The starting design is a 64-residue minibinder of three helices, set against a DUF7660 domain-containing protein from Actinomycetes. All structures and outcomes described here are computed predictions, and real binding may differ.

Target sequence: MIWHDDALNQVQNREDLARFLIDLAEQIRDGRLAIENAATVDFVDSAGRWARSMDGFFSNVIGEPVPETPDWAMVAAIFRAALVYE

Starting binder: PEDFVAILLRLLDDSFRRFDRDDRRARRNVVQLARDVKFVARLSGSDEQKREIDRLWREIKRLA

Structure prediction before any mutation:
């Protein structure tokens, strides 16, 4: 288990990622999840900035280097971080 | 887990209280730690922990 949260570690394939993202969208739509980056451009920009700074996150939180090859969980993590990363 | 989030929040709070305000590297490190802890707490934290990170971030982002 590389990620800090089981919800991310459970994303192991394409179908898991689809379910994760659709559920995330429902949470936002229903007001069950507060977000900072609601505009599409802000979300995309934040995803890029978080991906660039991911080495710091892995060092500070995970205690491991960033994997050379992204897996499905990393894709889910990028989407989730992009909602709140400023 | 919840205990992990609490540890990170305490680390961030301590770091924010103690960093050398005249050291630009220390300032950048506190801001980046706050961003990292915010991601963790917003994903995995209790409602109280989410409020705590949002409060800390409001203060810490002024350093950015």
């Amino acid at each position: 288990m590389i990620w800090h949260d089981d919800a991310l570690n459970q994303v192991q394939n394409r179908e898991d990622l689809a379910r994760f993202l659709i559920d995330l969208a429902e949470q936002i739509r229903d007001g069950r999840l507060a977000i900072e980056n609601a505009a599409t451009v802000d979300f995309v920009d934040s995803a890029g900035r978080w991906a660039r700074s991911m080495d710091g996150f892995f060092s500070n939180v995970i205690g491991e280097p960033v994997p050379e090859t992204p897996d499905w969980a990393m894709v889910a993590a990028i989407f989730r971080a992009a909602l709140v990363y400023e | 887990p919840e205990d992990f989030v609490a540890i990170l929040l305490r680390l961030l709070d301590d770091s924010f209280r103690r960093f050398d305000r005249d050291d630009r590297r220390a300032r950048r490190n506190v801001v980046q730690l706050a961003r990292d802890v915010k991601f963790v707490a917003r994903l995995s934290g209790s409602d109280e922990q989410k409020r705590e990170i949002d409060r800390l971030w409001r203060e810490i982002k002024r350093l950015a």

The binder's second helix supplies most of the interface. Its F39 lies against target H4, W50, F57, R80 and A81, with V40 and L43 extending the nonpolar face. Around them, binder D36 hydrogen-bonds to target N60, while binder K38 and R42 form salt bridges with target E36. From the first helix, F4 reaches target V61, and from the third, W57 meets target E86. Each variant is compared with its parent, the best design up to that point.

## Variant 1: position 39

Changing F to L at position 39 gives a variant that outperforms the starting design in silico. The leucine keeps target W50, F57 and A81, gives up H4 and R80, and reaches Y85. Nearby, binder L43 gains target V84, while binder K38 loses its links to target E36 and V84. A smaller aliphatic side chain may fit among the target's aromatic rings more easily than another ring does. L39 is carried forward.

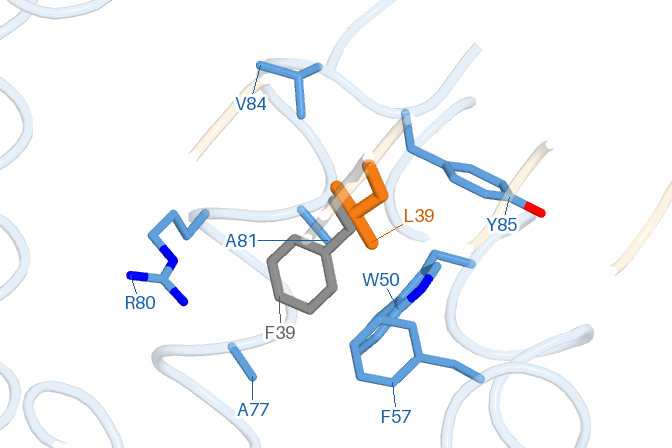
F to L at position 39, with the old side chain in gray, the new one in orange, and target residues including W50, F57, A81 and Y85 in blue. These views use one predicted model apiece and draw its polar contacts as dashes; a bond that most other predictions lack is treated as absent in the text.

## Variant 2: position 43

With L to M at position 43, the design underperforms its parent in silico. On the second helix, the leucine touches target R80 and V84. Methionine keeps R80 and adds a backbone hydrogen bond to it, but trades V84 for target H4. In this setting, the new contacts may not repay the lost nonpolar one. The parent keeps L43.

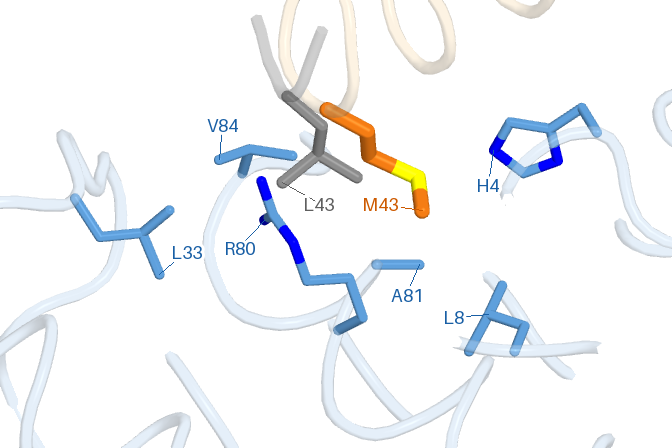
L to M at position 43, near target H4, R80, A81 and V84.

## Variant 3: position 11

The edit L to R at position 11 is predicted to destabilize the complex. This first-helix leucine has no steady contact with the target, whereas arginine hydrogen-bonds to the side chain and backbone of target N60. Other polar contacts appear too, but binder V40 loses target H4 and binder L43 loses target V84. Exposed hydrogen bonds compete with water, so they may be worth less than the packing given up. The edit is dropped.

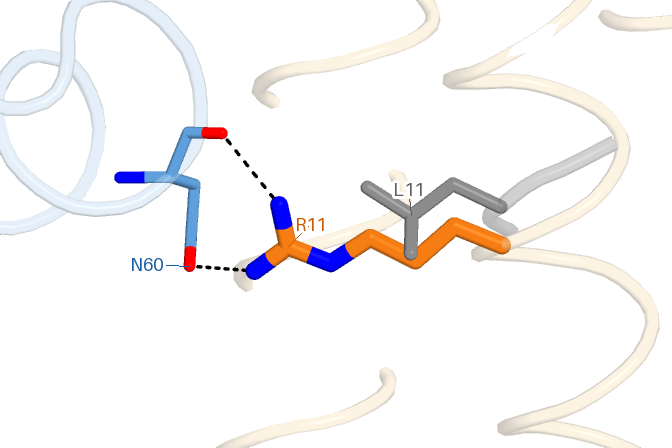
L to R at position 11, beside target N60.

## Variant 4: positions 4, 40 and 42

This variant combines F to Y at position 4, V to M at position 40 and R to K at position 42, and it outperforms the parent in silico. Tyrosine preserves the ring's contacts with target H4 and V61 and adds a hydrogen bond to the V61 backbone. Methionine meets the same target residues as valine (H4, F57 and V61), perhaps filling the space better. Lysine retains the salt bridge to target E36 and the contact with V84, and its backbone bonds to target R80.

Elsewhere, binder L8 gains target V61 and binder D36 gains target G56. This comparison cannot divide the credit, and all three edits are carried forward.

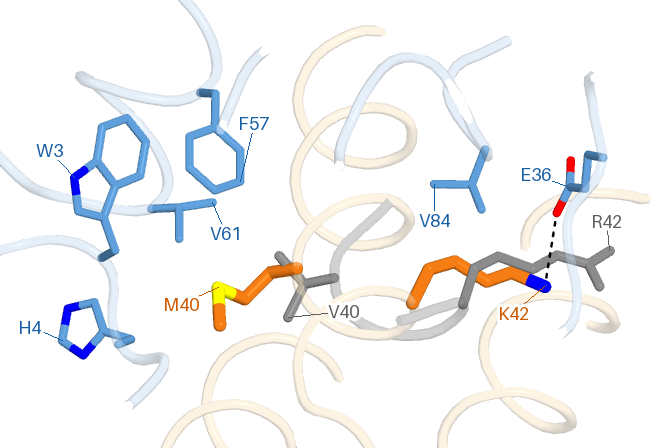
V to M at position 40 and R to K at position 42, with target H4, E36, F57, V61 and V84.

## Variant 5: position 40

Changing M to N at position 40 is predicted to destabilize the complex severely. The binder can no longer be placed reliably, so there are no new contacts to interpret. A short, polar amide is probably a poor substitute for methionine against the nonpolar surface of target F57 and V61. M40 stays.

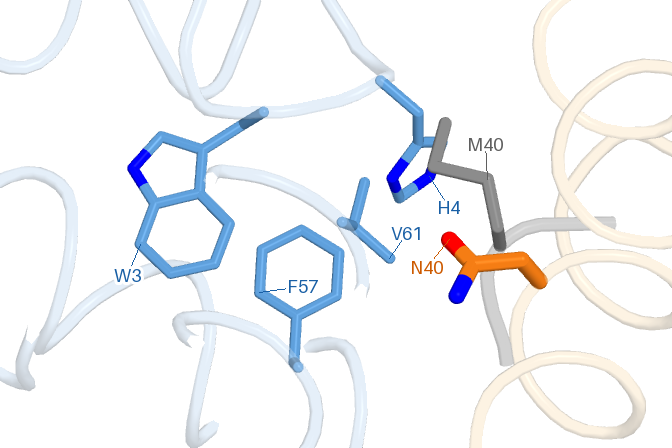
M to N at position 40, with target W3, H4, F57 and V61.

## Variant 6: positions 33, 42 and 44

Together, L to K at position 33, K to Q at position 42 and S to A at position 44 make the design underperform by a wide margin in silico. Binder K33 still rests against target N60. The neutral Q42 keeps target R80 and V84 but loses the salt bridge to E36. Binder A44, lacking a hydroxyl, only grazes target H4 and D5, where serine makes hydrogen bonds. These polar losses plausibly contribute, though no edit is tested alone. None is kept.

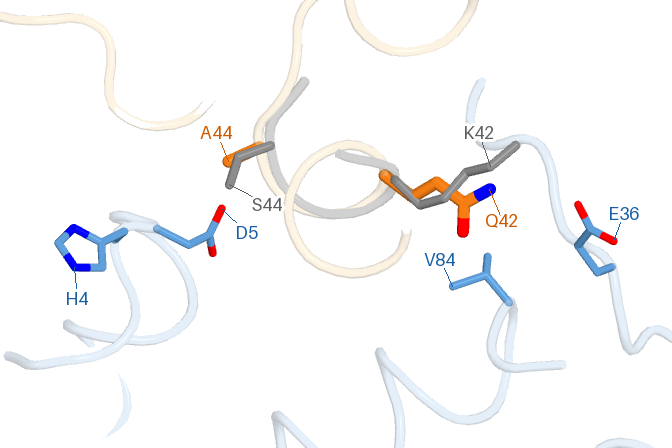
K to Q at position 42 and S to A at position 44, with target H4, D5, E36 and V84.

## Variant 7: positions 8, 33 and 40

Here the edits are L to K at position 8, L to A at position 33 and M to F at position 40, and the result underperforms in silico. Position 8 exchanges its contact with target V61 for a hydrogen bond to the backbone of target N60, a residue that the short A33 hardly reaches. Binder F40 keeps target H4 and V61 but misses F57. Binder Y4 also loses V61, and binder S44 its bond to target D5. Poorer packing around F57 and V61 may be the combined cost, and the parent stands.

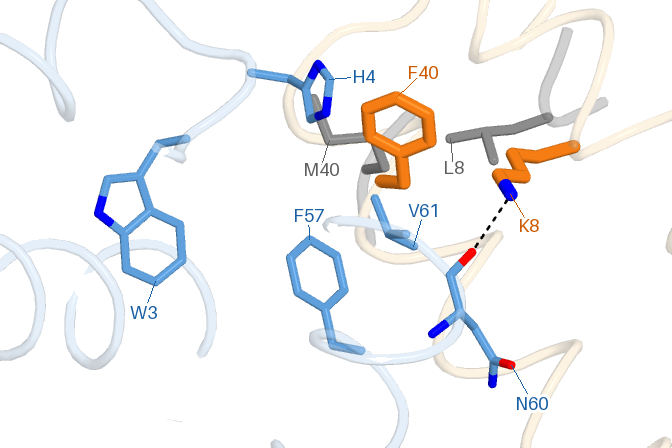
M to F at position 40 and L to K at position 8, with target H4, F57, N60 and V61.

## Variant 8: position 43

The edit L to M at position 43, made on the current parent, is predicted to stabilize the complex. Here leucine touches only target R80, while methionine reaches F57, R80 and A81 and makes a backbone hydrogen bond to R80. Binder L39 also gains target Y85, although binder K38, K42 and S44 each give up a polar contact.

The same edit underperforms in variant 2, before Y4, M40 and K42 are present. Those residues may alter how the helix sits, letting methionine reach target F57, and this time leucine has no contact with target V84 to lose. An edit's value can depend on the rest of the binder. M43 is carried forward.

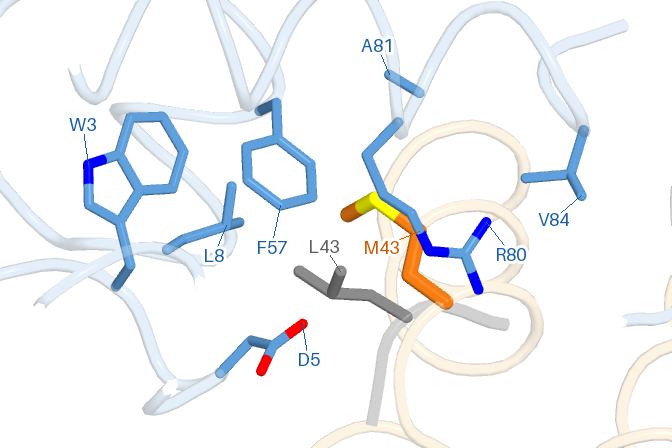
L to M at position 43, among target F57, R80, A81 and V84.

## Variant 9: positions 33, 39 and 42

A variant with L to K at position 33, L to I at position 39 and K to L at position 42 greatly underperforms in silico. Binder K33 maintains contact with target N60, I39 exchanges target Y85 for V84, and L42 cannot form the salt bridge to target E36. Binder K38 picks up E36 instead, but M43 loses target F57, A81 and its hydrogen bond to R80. The missing charge and the disturbed packing could both matter, and their effects cannot be separated. The edits are discarded.

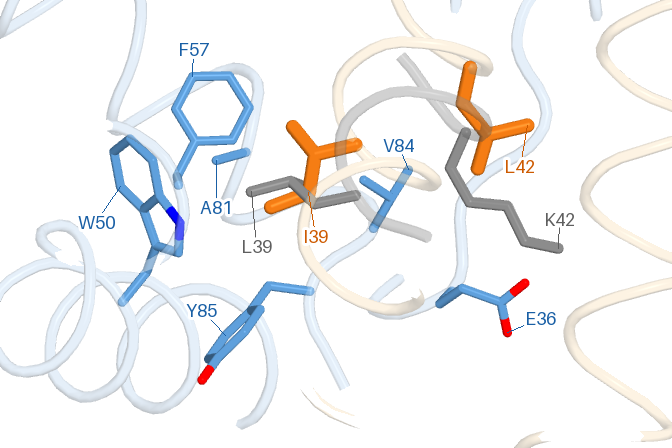
L to I at position 39 and K to L at position 42, with target E36, W50, F57, V84 and Y85.

## Variant 10: positions 4, 8 and 36

Combining Y to W at position 4, L to P at position 8 and D to E at position 36 is predicted to destabilize the complex strongly. Tryptophan lies against target W3 and H4, abandoning V61. Proline still touches target V61, but it lacks a backbone amide hydrogen and may distort the first helix. The longer glutamate keeps most of aspartate's contacts yet loses the hydrogen bond to the backbone of target F57. Any of these could hurt, and none is retained.

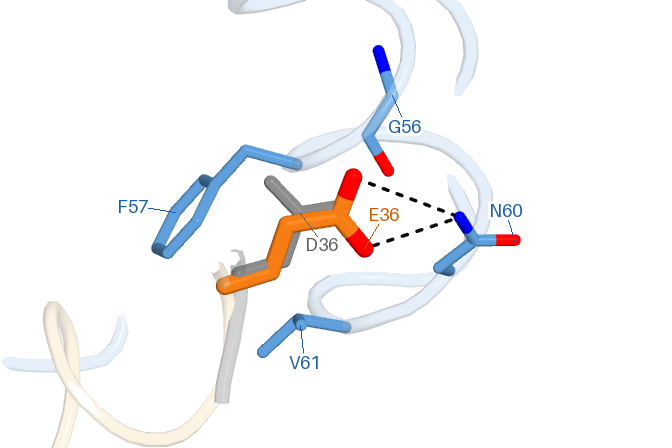
D to E at position 36, beside target G56, F57, N60 and V61.

## Variant 11: position 36

With D to P at position 36, the design underperforms heavily in silico. No trustworthy arrangement of the complex emerges. In the parent, aspartate nestles against target G56, F57 and N60, hydrogen-bonding to N60 and the F57 backbone. Proline's side chain cannot make those bonds and probably also bends the main interface helix. D36 remains.

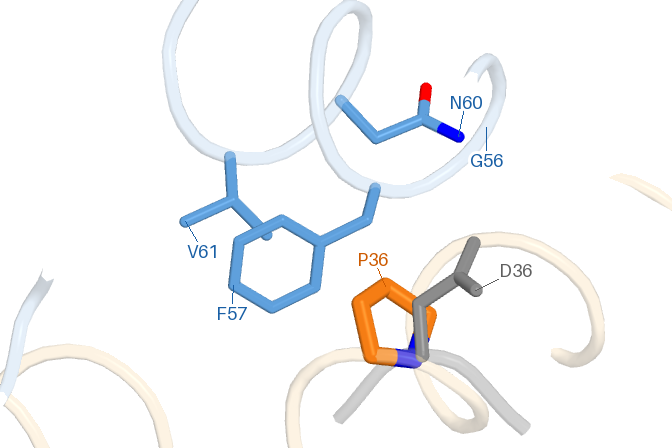
D to P at position 36, with target G56, F57, N60 and V61.

## Variant 12: position 36

The edit D to L at position 36 is predicted to destabilize the complex greatly. Leucine touches target W50 and F57 but makes none of aspartate's hydrogen bonds. Other contacts rearrange: binder Y4 loses its bond to target V61, L33 leaves target N60, and L39 leaves target F57. Since leucine suits helices well, the result suggests that aspartate's polar contacts help set the binder's position. The parent is unchanged.

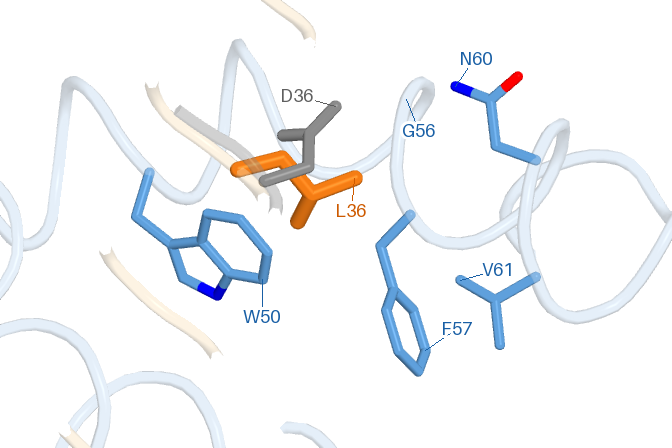
D to L at position 36, near target W50, G56, F57 and N60.

## Variant 13: position 40

Changing M to V at position 40 yields a design that underperforms the parent by a large margin in silico. Valine still meets target H4, F57 and V61, so its own partners do not explain the drop. However, binder D36 loses target G56 and binder M43 loses target F57. This single edit shows that M40 matters in the present parent, possibly because its length helps seat its neighbours. M40 is kept.

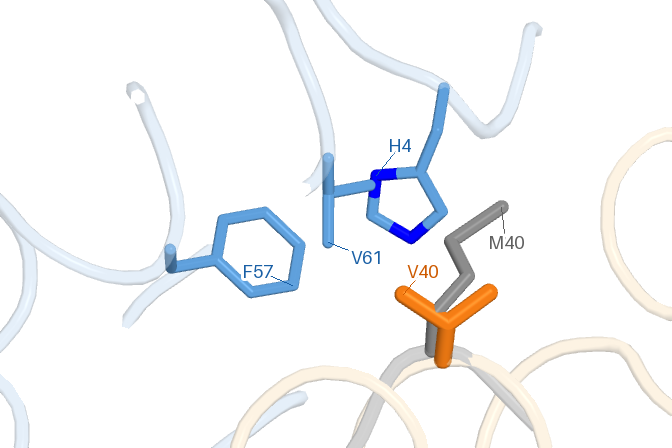
M to V at position 40, against target H4, F57 and V61.

## Variant 14: position 33

The variant with L to D at position 33 underperforms in silico. Leucine's packing against target N60 gives way to a hydrogen bond with the same residue. The new bond may not cover the cost of drawing a charged group out of water, and aspartate is also less favorable in a helix. The binder keeps L33.

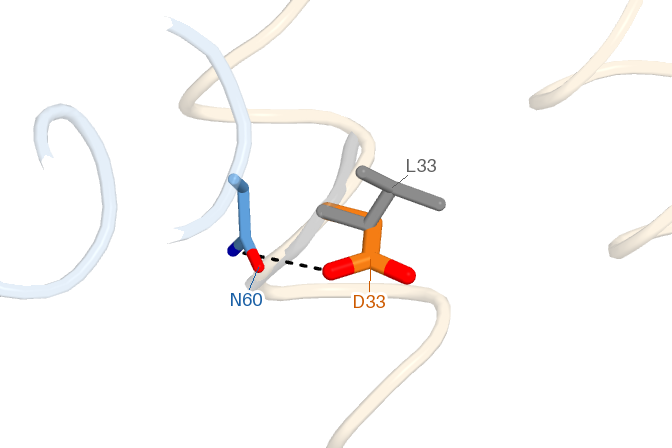
L to D at position 33, beside target N60.

## Variant 15: position 43

Editing M to Y at position 43 is predicted to destabilize the complex sharply. Tyrosine touches the target's L33, R80 and V84 and hydrogen-bonds to the R80 backbone, but it misses F57 and A81. Binder L39 also loses target Y85, and binder K42 sits less closely against target E36. The rigid ring seems unable to follow methionine's path toward F57. M43 stays.

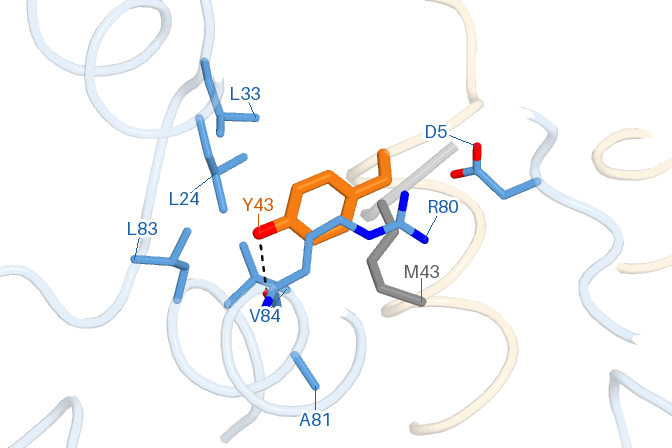
M to Y at position 43, among target L33, R80, A81 and V84.

## Variant 16: positions 4, 40 and 43

With Y to L at position 4, M to V at position 40 and M to Q at position 43, the design underperforms severely in silico. Binder L4 only brushes target H4 and V61, V40 keeps methionine's partners, and Q43 hydrogen-bonds to target R80 but leaves F57 and A81. Binder D36 also loses target G56 and its bond to the F57 backbone. The valine edit alone is very costly in variant 13, so the share of the other two is uncertain. None is carried forward.

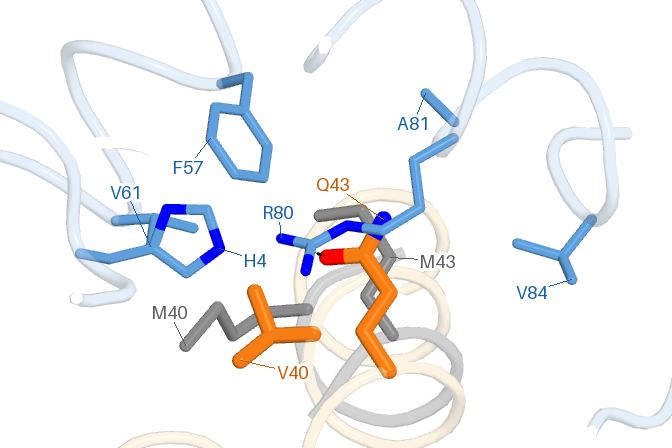
M to Q at position 43 and M to V at position 40, with target H4, F57, V61, R80 and A81.

## The resulting design

The best design overall is variant 8, which differs from the start by Y4, L39, M40, K42 and M43. It far outperforms the starting design in silico, and its interface is predicted with confidence.

Final binder: PEDYVAILLRLLDDSFRRFDRDDRRARRNVVQLARDVKLMAKMSGSDEQKREIDRLWREIKRLA

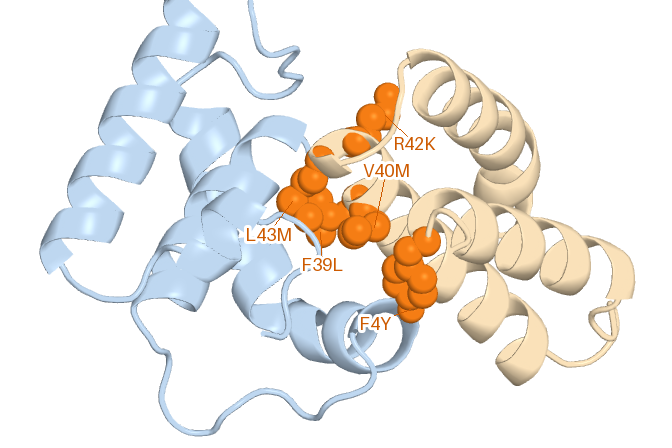
The whole final complex, with the target in pale blue, the binder in pale orange, and side chains that differ from the start as orange spheres.

The predictions favor a helix that surrounds target F57 with aliphatic side chains: leucine at binder position 39 and long, flexible methionines at 40 and 43. Methionine at 43 is favored only in the background containing Y4, M40 and K42. Beside this core, they favor aspartate at 36, hydrogen-bonded to target N60 and the F57 backbone, and leucine at 33 against N60. With less certainty, because the edits come in groups, they favor tyrosine at 4 and leucine at 8 against target V61, and a positive charge at 42 facing target E36.

They disfavor valine or asparagine at 40, tyrosine at 43, and proline or leucine at 36. They also argue against giving up leucine at 11 or 33 for a charged residue, even when it gains a hydrogen bond to target N60.